The target is a HIT domain-containing protein from the Terrabacteria group.

Target sequence: MFSSQPFDMDAYEKRSKGPCFICEMLAGNPDYHHHLIYEDQTTVAFLNTYPTVYGYVLVAPREHREQATGDFTLEDYLVLQRLIYQISEALRQVLPTERVYILTLGSQQANRHVHWHIVPLPPGVPYEQQQTAVLDISRGMLSIADEEMAVLAQTIRQAMDPHAAPHSGGMLG

Starting nanobody, numbered sequentially along its chain: QLQLVESGGGLVQAGGSMRLSCAASRNVEYEFMGWHRQAPGKQRELVAKILNTLIVYADSVKGRFTISRDNTKNTVYLQMNSLKVEDTAVYYCAAENPLTREDYWGQGTQVTVSS

Modelled complex:
């Protein structure tokens, strides 16, 4: 059973005035704990703690950068985009997905650390609502048990493994 | 509207096996399908649920229970092996839509494990 909780704008605004949530997560601050999917020396992918859609993933550079693309070399940008591709394909294998939305938005304060939203839109959303289903926090946030979030992160990570059994039996590059 | 009909419950000795089935009245390919259970005096708890390739088990049943689904029959199955007395409960089939956040429940089927 999925519970939904209203988005608490006052709590969000208070946290947004604090330190960078991605840097705090990477530093091991327990107040900023996220379930990681992938991590290397330059990039990280992790589950969103404010999901409007099940399977909502964030991808970011580890280094605090604020501008896409202005704070990247072409090579650093392409490394990040490769991870975004791999996350997107893993999501399509794990979850029923009509479309993957991939976006990055400018933000302020604690959210200035640039990150990409990788969101697997499920089938059956009316055409006129598809983009707002992803972005509209007025629909509330999914409340997902921590243990389930851990299983979800592990399942996505396993789907990224090049030795994982393919969905359709096809080869992935 | 969605109707869920469970079958397969009953009495079994500890160490035995049992298979539960749940038939849905429509296509449920895009919903979580799964099983919850409620023992006397306890709250209903998740046992297992499945969506596409994502499978979630309660820790207490990992390695003993296996969930699967057949989308062509709109049916989800729970294979319960190495049953224990503490598995005694009413088992409810559930369909959960994470997008609409709507839940549908079956009537429940009693599973009783005797020592």
């Amino acid at each position: 059973m999925f519970s939904s909780q209203p988005f608490d704008m006052d709590a969000y605004e208070k946290r947004s005035k604090g330190p960078c949530f991605i840097c705090e997560m990477l530093a091991g601050n327990p107040d900023y704990h996220h379930h990681l999917i992938y991590e290397d020396q330059t990039t990280v992918a992790f589950l969103n703690t404010y999901p409007t859609v099940y399977g909502y993933v964030l991808v970011a550079p580890r280094e605090h950068r604020e501008q896409a693309t202005g704070d990247f070399t072409l090579e650093d940008y392409l490394v990040l985009q490769r991870l975004i591709y791999q996350i997107s394909e893993a999501l399509r294998q794990v979850l029923p997905t009509e479309r993957v939305y991939i976006l990055t938005l400018g933000s302020q304060q604690a959210n200035r650390h640039v990150h990409w939203h990788i969101v697997p839109l499920p089938p059956g959303v009316p055409y006129e609502q598809q983009q707002t289903a992803v972005l509209d926090i007025s629909r509330g946030m999914l409340s997902i048990a921590d243990e389930e979030m851990a299983v979800l992160a592990q399942t996505i990570r396993q789907a990224m493994d090049p030795h994982a059994a393919p969905h359709s039996g096809g080869m992935l590059g | 509207q969605l109707q869920l009909v469970e079958s397969g419950g009953g009495l079994v000795q500890a160490g035995g096996s049992m298979r539960l089935s749940c038939a849905a009245s429509r296509n449920v390919e895009y919903e979580f399908m799964g099983w919850h259970r409620q023992a006397p005096g306890k709250q209903r708890e998740l046992v297992a649920k499945i969506l596409n390739t994502l499978i979630v088990y309660a820790d207490s049943v990992k390695g003993r229970f296996t969930i699967s689904r057949d989308n062509t029959k709109n049916t989800v199955y729970l294979q319960m092996n190495s049953l224990k007395v503490e598995d005694t409960a009413v088992y409810y089939c559930a369909a959960e839509n994470p997008l609409t956040r709507e839940d549908y429940w079956g009537q429940g089927t009693q599973v009783t494990v005797s020592s």

All structures and binding effects described here are computed predictions, not measurements.

## Step 1: Thr53Leu and Glu96Gln

Problem: In the binder's CDR2 loop, Thr53 hydrogen-bonds to the backbone of target Gln93 and Val94. In CDR3, Glu96 touches target Met1 and Phe2 and bonds to Met1's backbone. What do Thr53Leu and Glu96Gln do together?

Solution: Predicted affinity rises, and this design becomes the current lead. Leu53 packs against Gln93 and Val94, keeping the backbone bond to Val94, while Gln96 bonds to Phe2's backbone. Added packing or removal of a charge beside nonpolar residues may help, but neither mutation is tested alone.

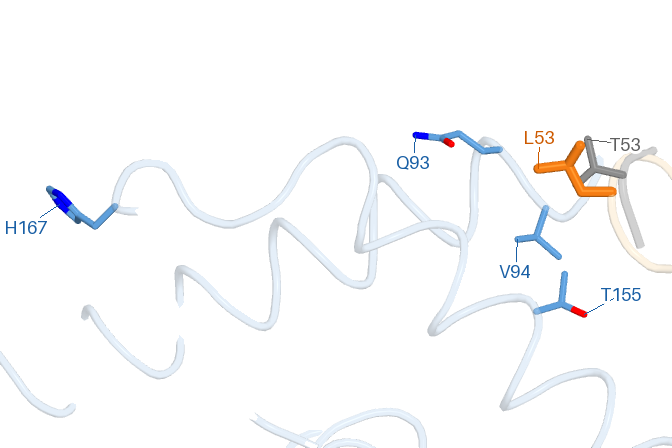
Thr53Leu, with the old side chain gray, the new one orange, and target residues including Gln93 and Val94 blue. Here and below, any dashes link polar atoms that lie close in one sampled model; the text goes by what most predictions agree on, which may be fewer bonds.

## Step 2: Arg101Gly

Problem: Binder Arg101 touches target Phe2, Ser4 and Leu142, and hydrogen-bonds to Ser4 and the backbone of Thr52. What happens when Arg101Gly removes its side chain?

Solution: Predicted affinity holds about level, and the current lead stays. Gly101 only grazes Phe2, and binder Leu99 loses contact with target Gly124 and Val125. Arginine's bonds may barely repay the cost of immobilizing a long, charged side chain.

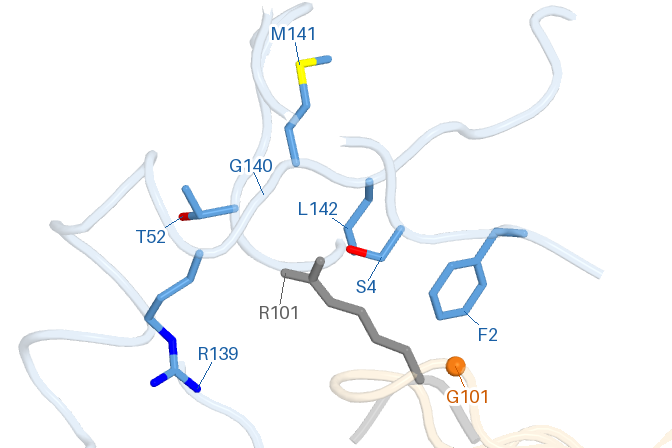
Arg101Gly beside target Phe2, Ser4, Thr52 and Leu142.

## Step 3: Asn52Asp

Problem: Binder Asn52 rests against target Val94, Leu95 and Pro96. How does Asn52Asp, similar in shape but negatively charged, fare?

Solution: The mutation is computed to be unfavorable and is dropped. Asp52 keeps Leu95 and Pro96 but loses Val94. A carboxylate probably sheds water at a cost that this uncharged patch cannot repay.

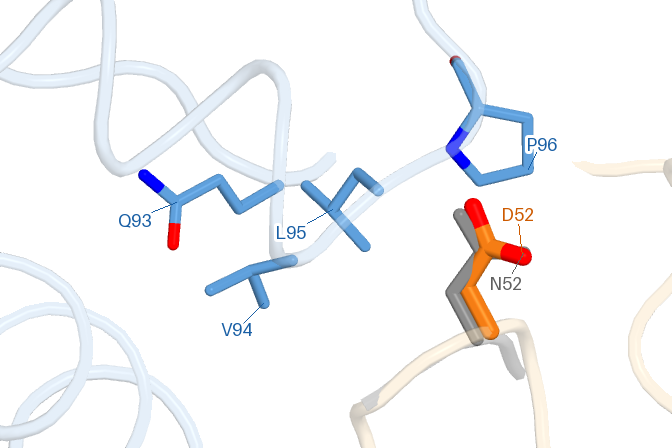
Asn52Asp beside target Val94, Leu95 and Pro96.

## Step 4: Leu53Lys and Arg101Gly

Problem: Binder Leu53 lies against target Gln93 and Val94, while Arg101 reaches target Phe2, Ser4, Thr52 and Leu142. What follows from pairing Leu53Lys with Arg101Gly?

Solution: The pair is computed to be about neutral and is not kept. Gly101 again gives up most contacts, whereas Lys53 preserves both the packing and the backbone bond to Val94. Lysine's hydrocarbon stem can plausibly stand in for leucine.

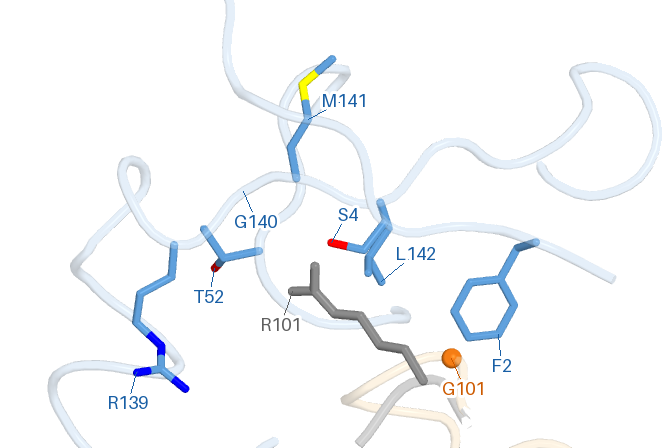
Arg101Gly near target Phe2, Ser4 and Leu142.

## Step 5: Lys49His and Asp103Tyr

Problem: Binder Lys49 forms a salt bridge with target Glu148, and Asp103 touches target Met1. What is the effect of Lys49His with Asp103Tyr?

Solution: Predicted affinity falls, so the current lead stands. His49 hydrogen-bonds to Glu148 and Met1's backbone, and Tyr103 to the backbone of target Phe2, but the salt bridge is gone. The new bonds may not make up for that charge pair, although the bulky tyrosine could also be responsible.

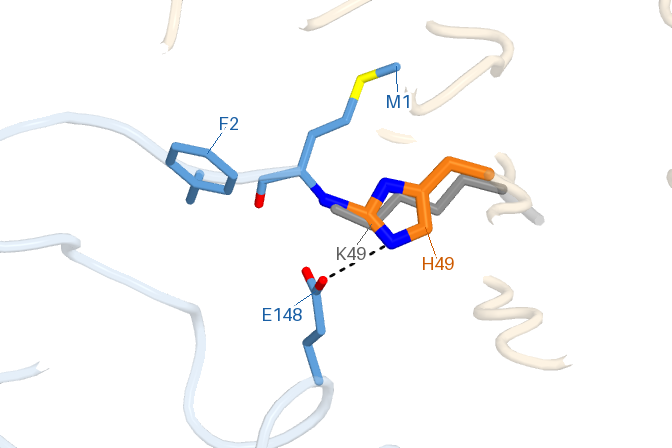
Lys49His with target Met1, Phe2 and Glu148.

## Step 6: Arg101Val

Problem: Binder Arg101 combines hydrogen bonds to target Ser4 and Thr52 with packing against Phe2, Ser4 and Leu142. How does Arg101Val compare?

Solution: This mutation is computed to be favorable and joins the current lead. Val101 loses the hydrogen bonds but nestles against target Phe2, Ser3 and Ser4. Since glycine brings no gain, removing arginine seems insufficient, and the benefit likely comes from compact nonpolar packing.

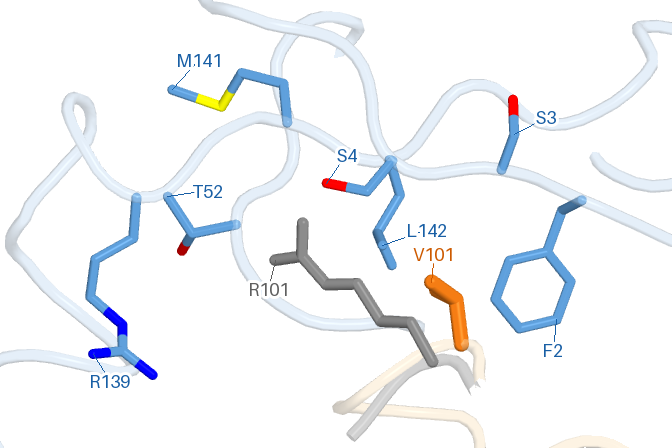
Arg101Val beside target Phe2, Ser3 and Ser4.

## Step 7: Leu51Met and Val56Ile

Problem: Binder Leu51 touches target Pro96, and Val56 touches target Val151. Both stay hydrophobic in Leu51Met and Val56Ile. What results?

Solution: Predicted affinity falls, and both are discarded. Met51 still meets Pro96, while Ile56 reaches target Glu148 as well as Val151. Binder Lys49 loses its packing against Glu148. Crowding there or methionine's flexibility might be the cause, but the contacts do not settle it.

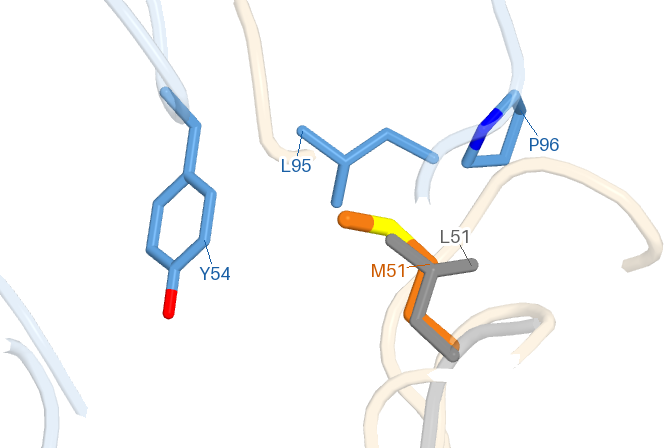
Leu51Met with target Tyr54, Leu95 and Pro96.

## Step 8: Tyr30Asn and Glu31Asp

Problem: In the binder's CDR1, Tyr30 lies against target Pro96 and Pro123, while Glu31 has no lasting target contact. What do Tyr30Asn and Glu31Asp change?

Solution: Predicted affinity hardly moves, leaving the current lead in place. Asn30 touches both prolines, and Asp31 remains without a partner. The aromatic ring therefore appears dispensable.

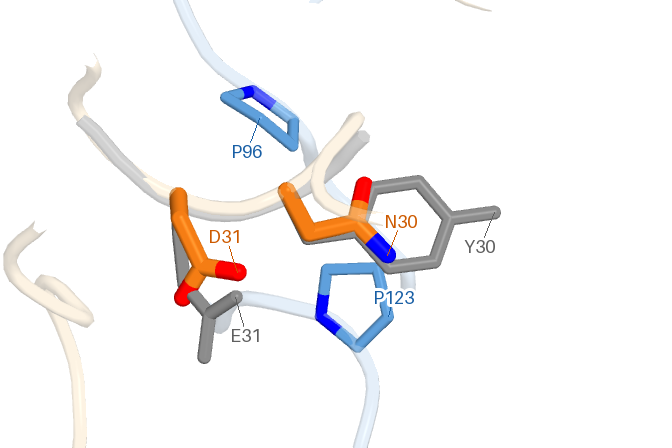
Tyr30Asn and Glu31Asp with target Pro96 and Pro123.

## Step 9: Leu51Glu and Gln96Asn

Problem: Binder Leu51 contacts target Pro96. Binder Gln96 sits against target Met1 and Phe2, bonding to the latter's backbone. How do Leu51Glu and Gln96Asn fare?

Solution: The pair is computed to be strongly unfavorable and is rejected. The nanobody can no longer be placed reliably on the target, so its contacts are unknown. A charge at a nonpolar site and an amide too short to reach its partner are both possible causes.

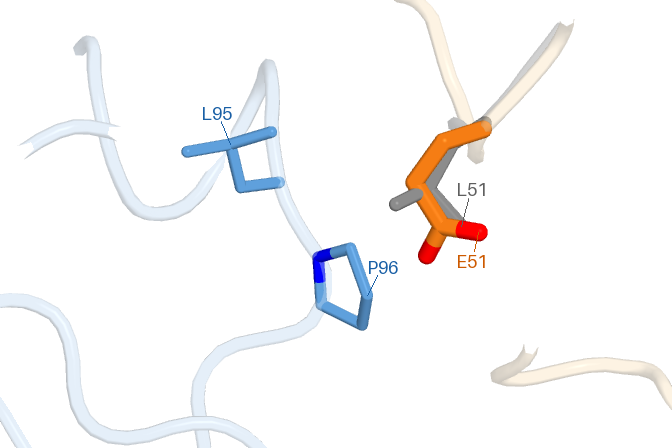
Leu51Glu with target Leu95 and Pro96.

## Step 10: Glu29Arg and Leu99Ile

Problem: Binder Glu29 only brushes target Pro96, while Leu99 leans on target Pro122 and Val125. What comes of Glu29Arg with Leu99Ile?

Solution: There is little change in predicted affinity, and neither is adopted. Arg29 finds no stable partner, and Ile99 keeps leucine's contacts. The charge reversal probably lies too far out to matter, and the two isomers seem to pack alike.

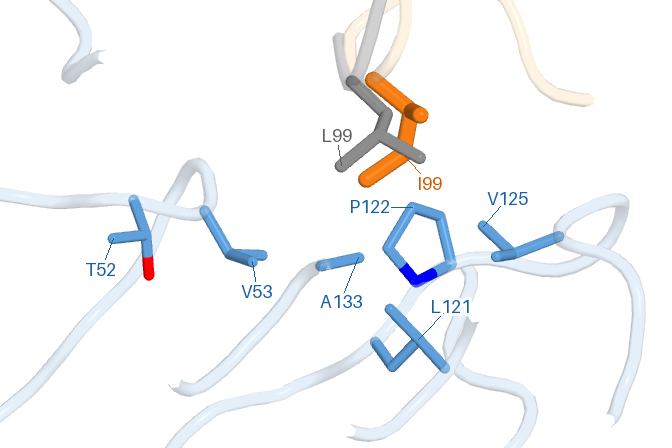
Leu99Ile near target Pro122 and Val125.

## Step 11: Leu51Ile

Problem: Binder Leu51 rests on target Pro96. Does shifting its branch point through Leu51Ile matter?

Solution: The mutation is computed to be roughly neutral, so the current lead keeps leucine. Ile51 retains the Pro96 contact, suggesting that either branched side chain fits. Binder Lys49 loses its packing against target Glu148 here too, so that loss alone is unlikely to explain step 7.

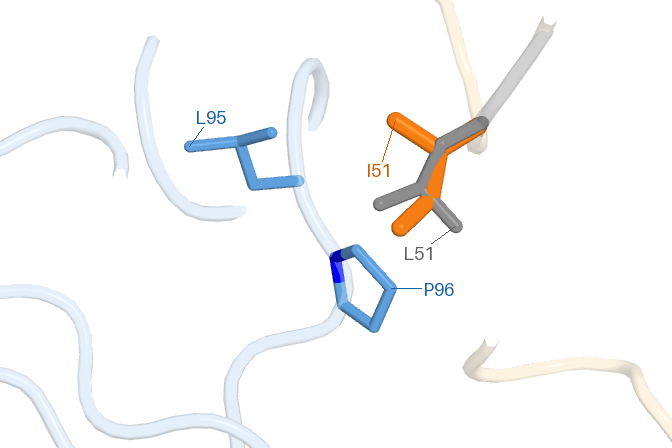
Leu51Ile beside target Leu95 and Pro96.

## Step 12: Ala94Ser and Gln96Trp

Problem: Binder Ala94 just reaches target Met1. Binder Gln96 touches target Met1 and Phe2 and bonds to Phe2's backbone. What happens with Ala94Ser and Gln96Trp?

Solution: Predicted affinity falls sharply, and the pair is dropped. Ser94 makes no lasting contact. Trp96 meets target Phe2 and Leu142 but loses Met1 and the backbone bond, while binder Val56 parts from target Val151. The large ring may shift the interface, though serine's share is unknown.

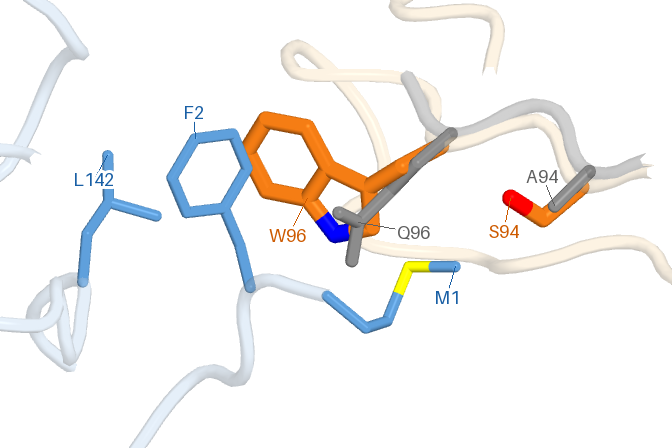
Gln96Trp and Ala94Ser with target Met1, Phe2 and Leu142.

## Step 13: Phe32Tyr

Problem: Binder Phe32 packs against two target rings, Phe2 and Tyr54. What does adding a hydroxyl through Phe32Tyr do?

Solution: It is computed to be highly unfavorable, and phenylalanine stays. Tyr32 touches the same rings, so its contacts do not explain the drop. One possibility is that the hydroxyl is buried in a tight space without a hydrogen-bond partner.

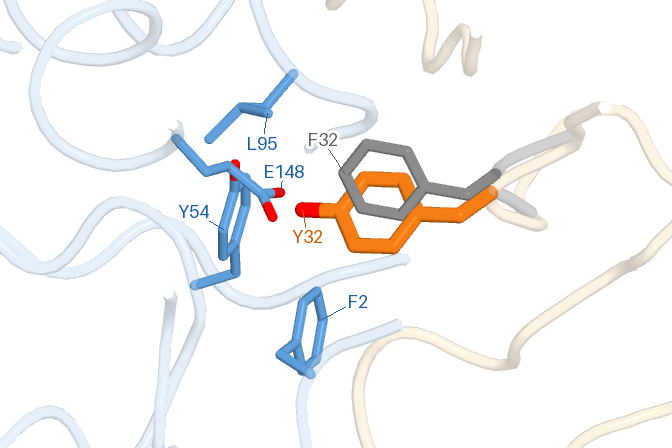
Phe32Tyr among target Phe2, Tyr54, Leu95 and Glu148.

## Step 14: Leu99Trp

Problem: Binder Leu99 contacts target Pro122 and Val125. How does the site respond to the larger side chain of Leu99Trp?

Solution: Predicted affinity rises, and the mutation enters the current lead. Trp99 keeps both contacts and adds target Val53, Gln129 and Arg139. It also hydrogen-bonds to Gln129 and, through its own backbone, to Arg139. The ring likely fills space that leucine and isoleucine leave open, while reaching polar partners.

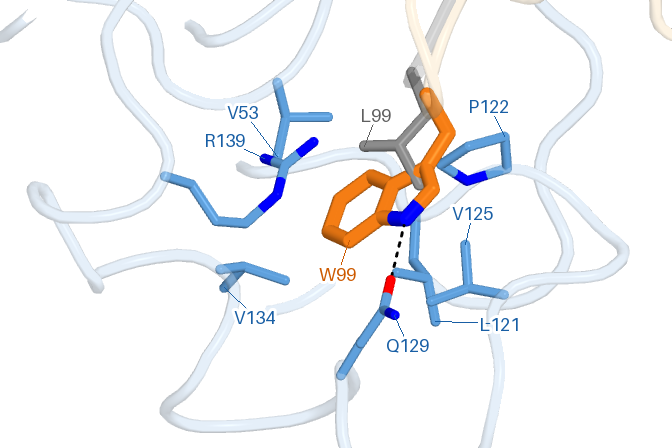
Leu99Trp among target Val53, Pro122, Val125, Gln129 and Arg139.

## Step 15: Gln96Glu and Trp99Leu

Problem: Binder Gln96 engages target Met1 and Phe2, and Trp99 spans target Val53, Pro122, Val125, Gln129 and Arg139. What if Gln96Glu and Trp99Leu restore the starting residues?

Solution: Predicted affinity falls steeply, so the current lead is unchanged. Leu99 reaches only Pro122 and Val125, and Glu96 bonds to Met1's backbone but loses Phe2. The fall appears larger than the rise in step 14, hinting that glutamine also contributes.

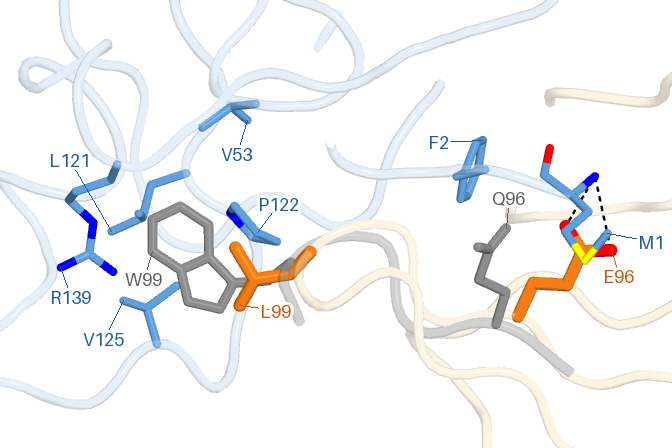
Trp99Leu and Gln96Glu with target Met1, Phe2, Pro122 and Val125.

## Step 16: Asn52Gly and Asn97Asp

Problem: Binder Asn52 now touches target Leu95 and Pro96, while Asn97 skims target Phe2. What do Asn52Gly and Asn97Asp bring?

Solution: They are computed to be about neutral and are not carried forward. Gly52 only grazes target Val94 and Pro96, and Asp97 has no persistent contact. Asn52's side chain seems to add little, which points to the added charge as the trouble in step 3.

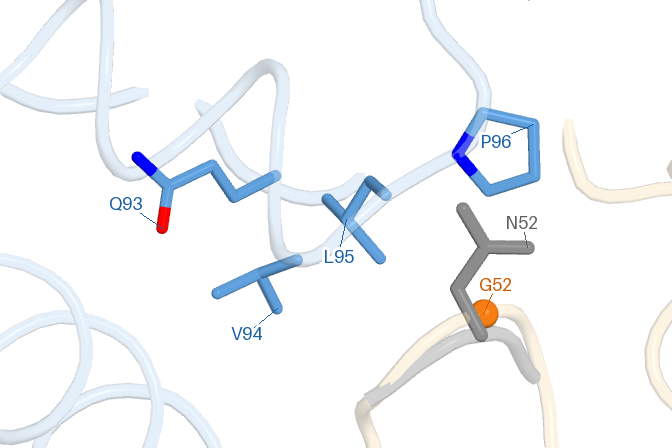
Asn52Gly beside target Val94, Leu95 and Pro96.

## Step 17: Trp99Tyr

Problem: Binder Trp99 covers target Val53, Pro122 and Val125 and bonds to Gln129 and Arg139. How does Trp99Tyr compare?

Solution: Predicted affinity stays about the same, and tryptophan remains. Tyr99 loses Val53 but gains target Ala133, and still hydrogen-bonds to Gln129 and Arg139. Either aromatic side chain apparently supplies the reach and polar group that suit this site.

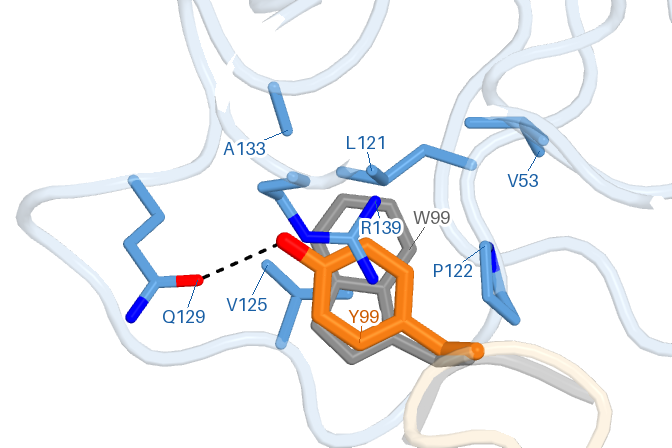
Trp99Tyr among target Pro122, Val125, Gln129, Ala133 and Arg139.

## What the predictions favor

The best design comes from step 14 and carries Thr53Leu, Glu96Gln, Leu99Trp and Arg101Val. Its predicted affinity is far above that of the starting nanobody, and its interface is modelled with confidence.

Final sequence: QLQLVESGGGLVQAGGSMRLSCAASRNVEYEFMGWHRQAPGKQRELVAKILNLLIVYADSVKGRFTISRDNTKNTVYLQMNSLKVEDTAVYYCAAQNPWTVEDYWGQGTQVTVSS

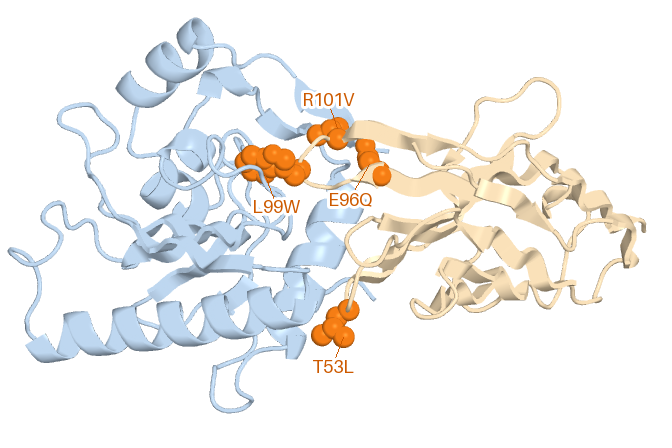
The final complex, with the target pale blue, the binder pale orange, and side chains that differ from the start as orange spheres.

Around target Met1 to Ser4, the predictions favor closely fitting, uncharged side chains at three binder positions: Phe32 against target Phe2 and Tyr54, a compact Val101, and probably Gln96 with its backbone bond. Binder position 99 does best with a large aromatic that can hydrogen-bond, tryptophan or tyrosine, reaching from target Pro122 and Val125 to Gln129 and Arg139.

Along target Gln93 to Pro96, the favored designs have leucine or isoleucine at binder position 51, and leucine or possibly lysine at 53, with its backbone bonded to target Val94. They also retain binder Lys49 opposite target Glu148. Binder positions 29, 30, 31 and 97 appear tolerant of the mutations tried.

The predictions argue against a hydroxyl on binder Phe32 and a negative charge at position 52. With less certainty, because these mutations come only in pairs, they also disfavor histidine at 49, glutamate or methionine at 51, and a shorter, bulkier or acidic replacement for Gln96.